# Editing a nanobody against Barstar

The target is Barstar (barnase inhibitor) from Kribbella.

Target sequence: MSFLNLPPDWSESPLSDTTLAADVVDLCVSAGDRRLGLFKAIFCDQEDRFRGGVDISLRDRHGQLHLTDCRTVLEPLVAALSDHPDLGVLLALGRPGPESWPAVDNQWAELSADICNEAGVRLLAFYVASADHIRRVEAPVNV

Starting nanobody, numbered sequentially like the target: QVQLQESGGGLVQPGGSLRLSCAASGTIKLYIDMGWYRQAPGKERELVASISYDGSTKYAESVEGRFTISRDNVKNTLYLQMNSLKPEDTAMYYCRDEILESWGQGTQVTVSS

The predicted pose of the binder on its target:
């Protein structure tokens, strides 16, 4: 699945638009990614427009989504982003299992928000892509 | 940081060709604007070619028509095909992630008879 399969000019619209963000996640996290595991980071500018992204394969975890994997994968990326205060990030976890799995989803979203907040990186949203569903996970609000 | 690694440099005669490669390490795939830069001894590092996430490309005037930047999204590898090489193309060549501003370590290209 490629970002080039989206409608023309989609990258000119803000990813703070929750319909667009869900559509982007749905198109860019394939069925195979969801079966095997993928952590996707989508970069955005100060107007929340797409600027690129990073896919990190979780397939060598064999469907076992440990919280330490979240930190291991996300910390180096967020450290790189901390040097670019004009950038934000939208995160998506492609995973097997049920559409709602609070023990995984909430923990990953909360840790991701904590890591981004500690580094001063703006986190737009956290999504989970399961076999047939795209769901936005609410992370704690930064105060 | 995302780690980038270049390869494919070497010694080549004028008029020859080389293909440089750049890949991110490990399990990482980049969907990002990327560039090739070069730095000859005693000179400033200069942009040679760039490719945006959507595949559009730009070239320095000194290499247009001779060099081609491309990306293989399956292999997550950035390429620079360099044809009709000239001695003035001799430099250390670097790939760069244009969003996070990460650099590779470089690969030497030497064009000499």
């Amino acid at each position: 699945m490629s970002f080039l399969n989206l409608p023309p000019d989609w990258s000119e619209s803000p990813l703070s638009d929750t319909t667009l963000a869900a559509d982007v996640v749905d198109l860019c996290v394939s069925a195979g990614d969801r079966r095997l595991g993928l952590f996707k980071a989508i970069f955005c500018d100060q107007e929340d427009r797409f600027r690129g992204g990073v896919d990190i394969s979780l397939r060598d975890r064999h469907g076992q989504l440990h919280l330490t994997d979240c930190r291991t994968v996300l910390e180096p990326l967020v450290a790189a982003l901390s040097d670019h205060p004009d950038l934000g990030v939208l995160l998506a976890l492609g995973r097997p299992g049920p559409e709602s799995w609070p023990a995984v989803d909430n923990q990953w979203a909360e840790l991701s928000a904590d890591i981004c907040n500690e580094a001063g990186v703006r986190l737009l949203a956290f999504y989970v892509a399961s076999a047939d569903h795209i769901r936005r996970v609410e992370a704690p609000v930064n105060v | 940081q995302v780690q980038l690694q270049e390869s494919g440099g070497g010694l080549v005669q004028p008029g020859g060709s080389l293909r440089l490669s750049c890949a991110a390490s490990g399990t990482i795939k980049l969907y990002i604007d990327m560039g090739w830069y070069r730095q000859a001894p005693g000179k400033e590092r200069e942009l040679v070619a760039s490719i945006s996430y959507d595949g559009s490309t730009k070239y320095a005037e000194s290499v247009e028509g001779r060099f081609t930047i491309s990306r293989d999204n399956v292999k997550n590898t950035l390429y620079l095909q360099m044809n009709s090489l000239k001695p003035e193309d001799t430099a250390m060549y670097y790939c760069r992630d244009e969003i996070l501003e990460s650099w590779g370590q470089g690969t030497q290209v030497t064009v000499s008879s």

Nothing here is measured in a lab: every structure and outcome is a computed prediction.

## CDR2 and CDR3 around target F50 and F43

Q: Binder Y53 in CDR2 rests on target F50 and hydrogen-bonds to target S11, while binder D54 has no lasting contact. Suppose Y53->P + D54->E were present. Would the nanobody become a poorer binder?

A: Yes, it is predicted to be poorer, so the starting design remains the incumbent. Proline keeps neither tyrosine contact, and the glutamate only grazes target F50. Lost packing or a constrained loop could be responsible, though the two edits are not separated.

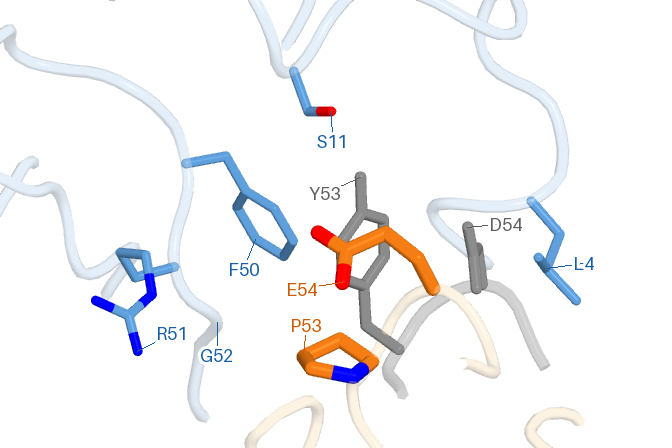
Y53->P + D54->E near target S11 and F50, with old side chains gray, new ones orange and target residues blue. Throughout, dashed lines are the polar contacts of just the one model drawn; the text goes by what most predictions agree on, which may be fewer bonds.

Q: Binder S56 in CDR2 has no regular target partner, and binder I99 in CDR3 lies against target F43 and L87. Evaluate S56->R + I99->L: better binder, worse binder, or equivalent?

A: Better, by prediction, and both edits are carried forward. The arginine finds no partner either, while the leucine keeps both contacts and adds target R51. Its different branching may fit this largely hydrophobic patch better, although the arginine could contribute indirectly.

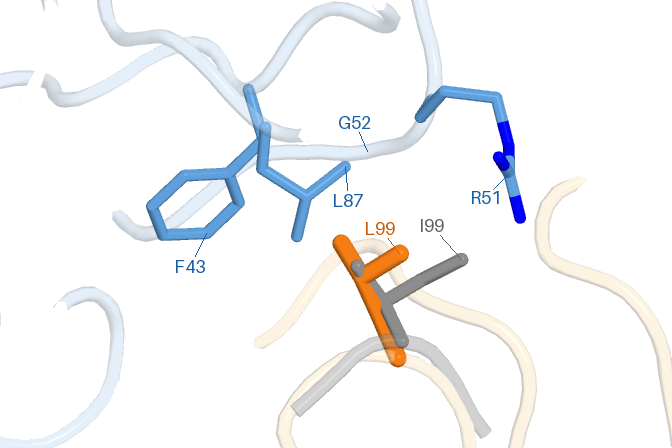
I99->L beside target F43, R51 and L87.

## CDR1 along the target strand, with the neighboring loops

Q: In CDR1, binder T27 makes a backbone hydrogen bond with target S57, and binder I32 touches target G52. Does the T27->K + I32->V candidate bind more tightly than the incumbent?

A: Yes, it is predicted to bind more tightly and becomes the incumbent. Both contacts persist, and the lysine adds a salt bridge to target D60. That charge pairing is a likely reason, but the valine's share is unknown.

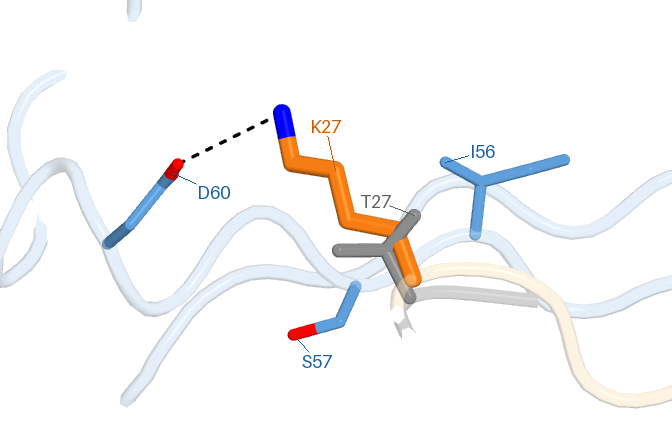
T27->K with target I56, S57 and D60.

Q: Binder Y31 lies against target G53 and D55, bonding backbone to backbone with the first and hydrogen-bonding to the second. Binder Y53 contacts target F50. Is the nanobody a worse binder after Y31->R + Y53->F?

A: Yes, its predicted binding is worse, and the incumbent stays. The arginine keeps the backbone bond and reaches target M1 and F3, but lets go of target D55. The phenylalanine spreads across target W10, S11, F50 and R51. The new contacts may not repay the loss along the strand, though either edit could be at fault.

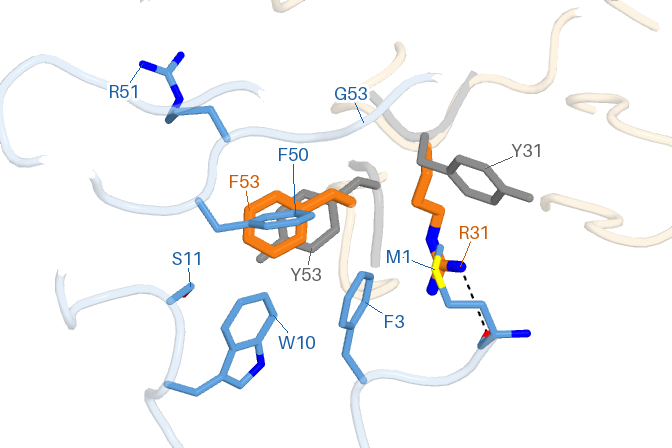
Y31->R + Y53->F among target M1, F3, W10, F50 and G53.

Q: Binder K29 pairs its backbone with that of target D55, a residue binder Y31 also touches, along with target G53. Suppose K29->R + Y31->H were present. Would binding be poorer?

A: No, it is expected to be about as good, and neither edit is kept. The arginine adds a salt bridge to target D55. The histidine retains the hydrogen bonds to target G53 and D55 and also meets target M1 and F3. The contacts do not explain why these additions bring no gain.

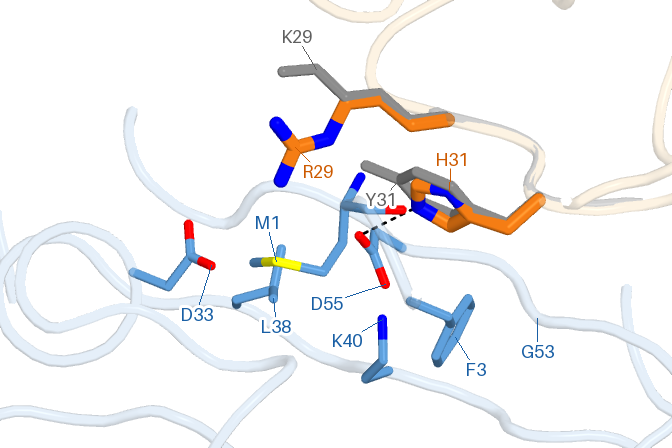
K29->R + Y31->H near target M1, F3, G53 and D55.

Q: Binder Y31 sits on target G53 and D55. In CDR3, binder L100 nestles against target F43 and L81, its backbone hydrogen-bonded to target H84. Evaluate Y31->Q + L100->W: better, worse, or equivalent?

A: Far worse in the prediction, so the incumbent holds. The candidate cannot be placed reliably on the target, leaving its contacts unknown. Tryptophan may be too bulky for the leucine's site, and glutamine gives up an aromatic ring on the strand.

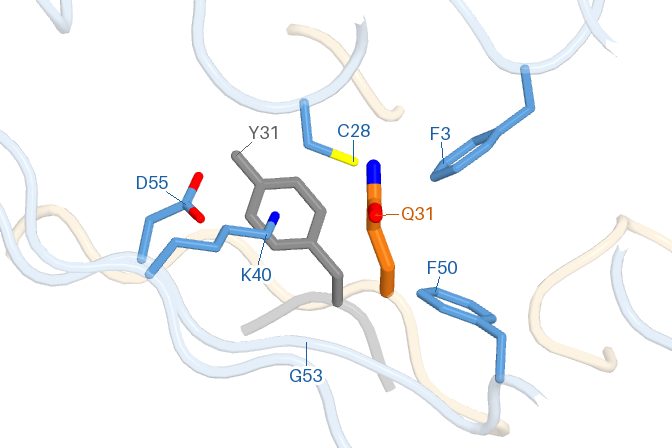
Y31->Q with target F3, K40, G53 and D55.

Q: Binder Y31 covers target G53 and D55 and hydrogen-bonds to both. With Y31->H alone, does the candidate bind more tightly than the incumbent?

A: No, about as tightly by prediction, and tyrosine stays. Histidine preserves the hydrogen bonds and the packing on target G53, though not the packing on target D55. A smaller polar ring appears able to do much the same job.

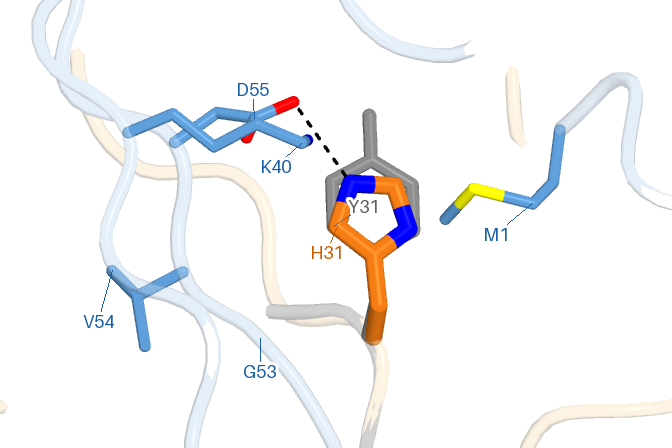
Y31->H alongside target G53, V54 and D55.

Q: Binder Y31 engages target G53 and D55, while binder L100 engages target F43, L81 and H84. Is the nanobody worse than the incumbent after Y31->V + L100->E?

A: Yes, it is predicted to bind far worse, and both edits are dropped. No dependable bound arrangement emerges. Glutamate would bring a charge into a hydrophobic site, where shedding water is costly, and valine's side chain cannot hydrogen-bond to target D55. Either could contribute.

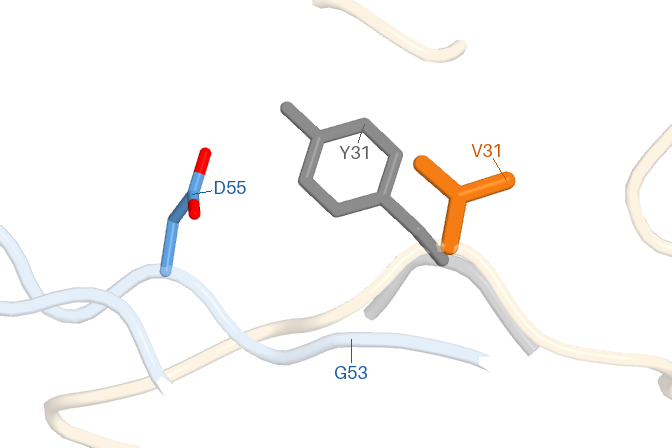
Y31->V near target G53 and D55, with the candidate laid onto the incumbent's pose.

Q: Suppose Y31->G + L100->F were present, replacing the binder tyrosine on target G53 and D55 and the binder leucine on target F43 and L81. Would this be a poorer binder?

A: Yes, a poorer one as modelled, and the incumbent is unchanged. Glycine retains only the backbone bond to target G53, and binder L30 loses touch with target V54. Phenylalanine keeps the leucine's contacts and adds target A80. A more flexible CDR1 with less packing may be the cause, as may the larger ring in CDR3.

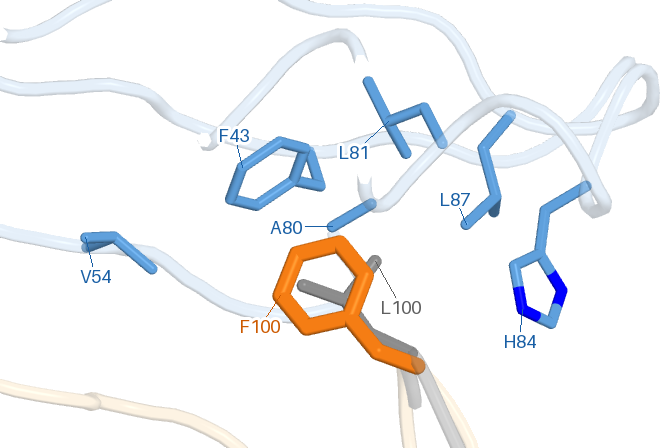
L100->F among target F43, A80, L81 and H84.

Q: Binder L30 leans on target V54, next to binder Y31 on target G53 and D55. Evaluate L30->E + Y31->D: better, worse, or equivalent?

A: A far worse binder is predicted, with no trustworthy placement on the target, and the edits are discarded. Adjacent acidic side chains would plausibly repel target D55 while also giving up nonpolar packing along the strand.

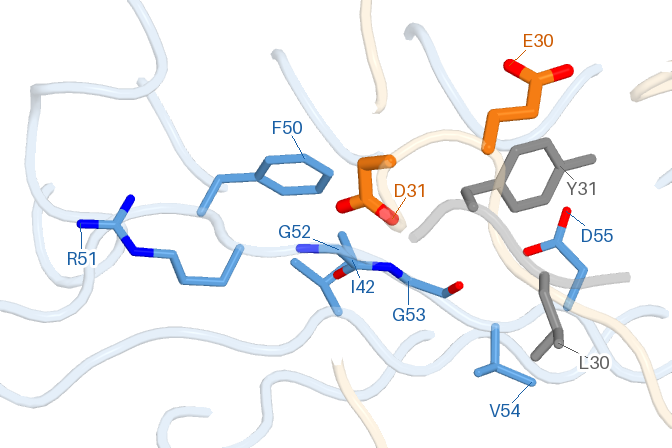
L30->E + Y31->D by target G53, V54 and D55, with the candidate overlaid on the incumbent's pose.

## The hydrophobic patches at target F50 and F43

Q: Binder Y53 in CDR2 rests against target F50. Does the Y53->L candidate bind more tightly than the incumbent?

A: Yes, tighter binding is predicted, and this candidate takes over as incumbent. Leucine still meets target F50, while binder L30 and V32 lose their contacts with target V54 and G52, respectively. A compact nonpolar side chain may sit more comfortably on that ring, but the contacts alone do not account for the gain.

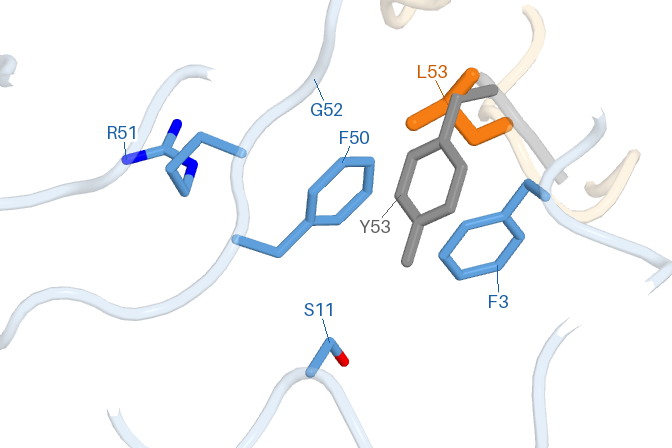
Y53->L near target F50, R51 and G52.

Q: Binder L100 fits against target F43 and L81, and its backbone bonds to target H84. Is the nanobody a worse binder after L100->F alone?

A: Yes, it is computed to bind worse, so leucine stays. The ring keeps the packing and reaches target A80, but the bond to target H84 disappears. That bond survives in the earlier phenylalanine candidate, so poor fit of the larger side chain may be the more general explanation.

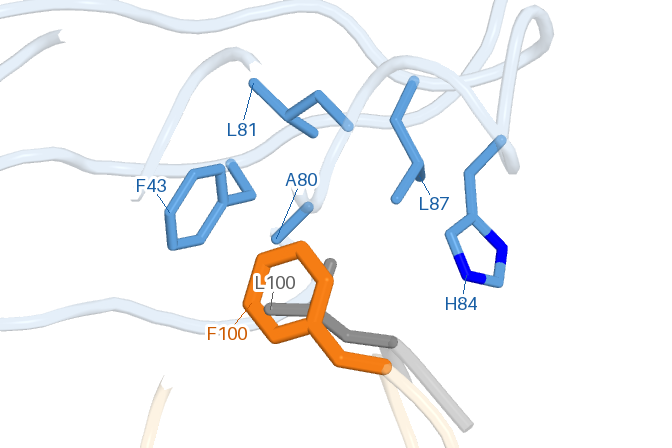
L100->F beside target F43, A80, L81, H84 and L87.

## Side chains around the target strand and H84

Q: Binder Y31 now touches target M1 as well as target G53 and D55, and binder E101 in CDR3 lies against target H84. Suppose Y31->R + E101->Y were present. Would binding be poorer?

A: Yes, poorer by prediction, and neither edit is adopted. The new tyrosine still touches target H84. The arginine holds target G53 and forms a salt bridge with target D55, but comes close to the positive target K40. Repulsion may offset the bridge. Both candidates with this arginine fare worse, yet neither isolates it.

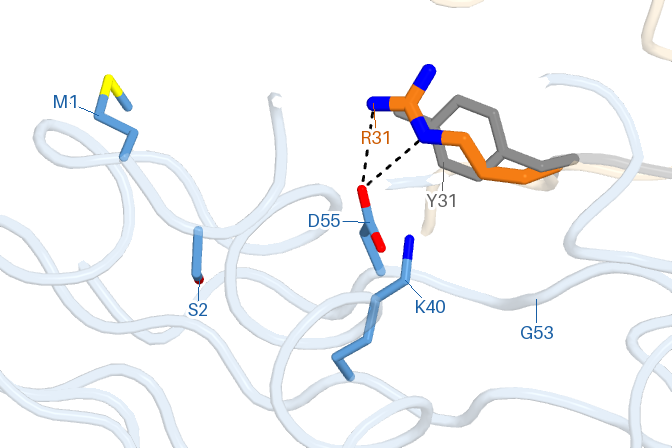
Y31->R with target M1, K40, G53 and D55.

Q: Binder K27 bonds to the backbone of target S57 and pairs with target D60, close to the like-charged target R61. Binder D54 has no consistent contact. Evaluate K27->R + D54->E: better, worse, or equivalent?

A: Equivalent, as predicted, so the incumbent stands. The arginine keeps the backbone bond and lies along target I56 and S57, losing both the salt bridge and the close approach to target R61. The glutamate finds no partner. New packing and less repulsion may balance the lost attraction.

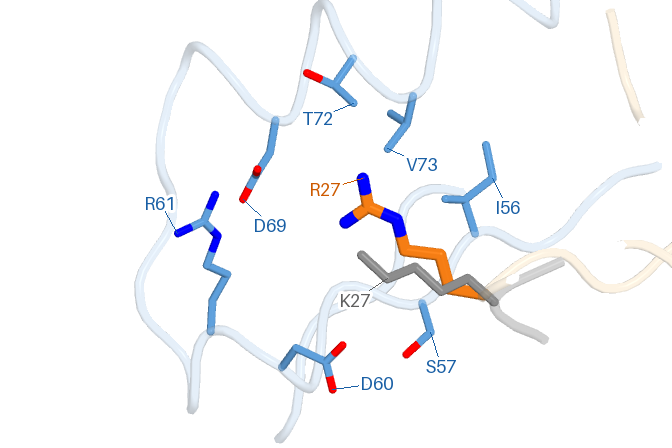
K27->R near target I56, S57, D60 and R61.

Q: Binder I28 in CDR1 only brushes target V54, D55 and I56. Does the I28->V candidate bind more tightly than the incumbent?

A: No, it is expected to bind about as tightly, and isoleucine stays. Valine skims the same residues, and binder L30 regains contact with target V54. Trimming such a lightly engaged side chain probably matters little.

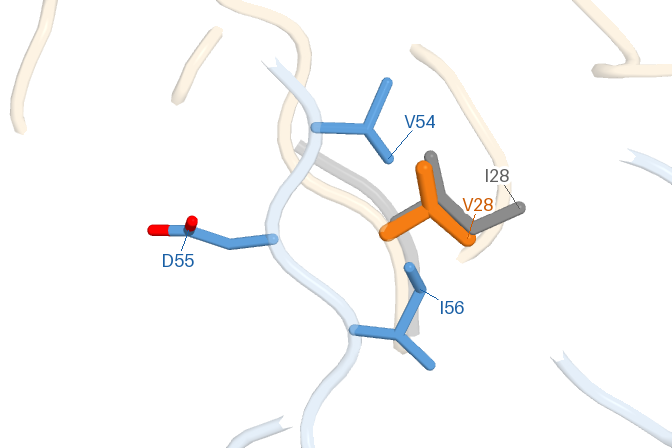
I28->V alongside target V54, D55 and I56.

## The whole interface

The best design is the Y53->L candidate, which carries T27->K + I32->V + Y53->L + S56->R + I99->L. It is predicted to bind far better than the start, with a confidently modelled interface.

Final sequence: QVQLQESGGGLVQPGGSLRLSCAASGKIKLYVDMGWYRQAPGKERELVASISLDGRTKYAESVEGRFTISRDNVKNTLYLQMNSLKPEDTAMYYCRDELLESWGQGTQVTVSS

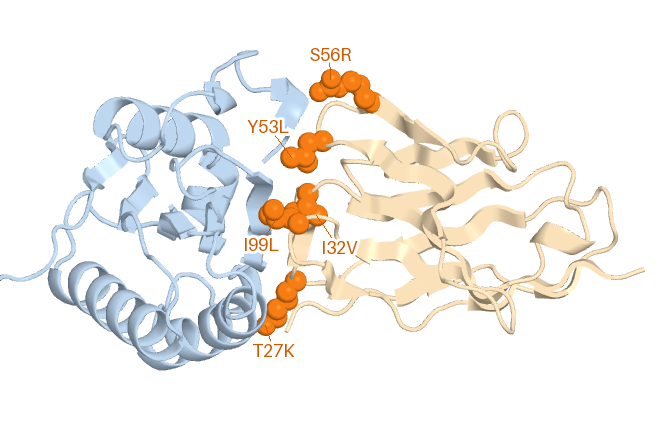
The final complex, with the target pale blue, the binder pale orange and side chains that differ from the start as orange spheres.

The predictions favor a CDR1 that runs along the target strand, with binder positions 27, 29 and 31 bonding through their backbones to target S57, D55 and G53. Binder position 27 suits a long, positive side chain, and position 31 a ring that can hydrogen-bond, either tyrosine or histidine.

They also favor leucine on the hydrophobic patches: binder position 53 on target F50, position 99 on target F43, R51 and L87, and position 100 on target F43 and L81. Single edits support binder positions 53 and 100, whereas the evidence at 27 and 99 comes from paired edits.

The predictions argue against phenylalanine at binder position 100. On paired evidence only, they also disfavor tryptophan or glutamate there, proline at 53, acidic residues at 30 and 31, and removing the ring at 31. Extra contacts alone are a poor guide here, and the size and charge of each side chain appear to matter more.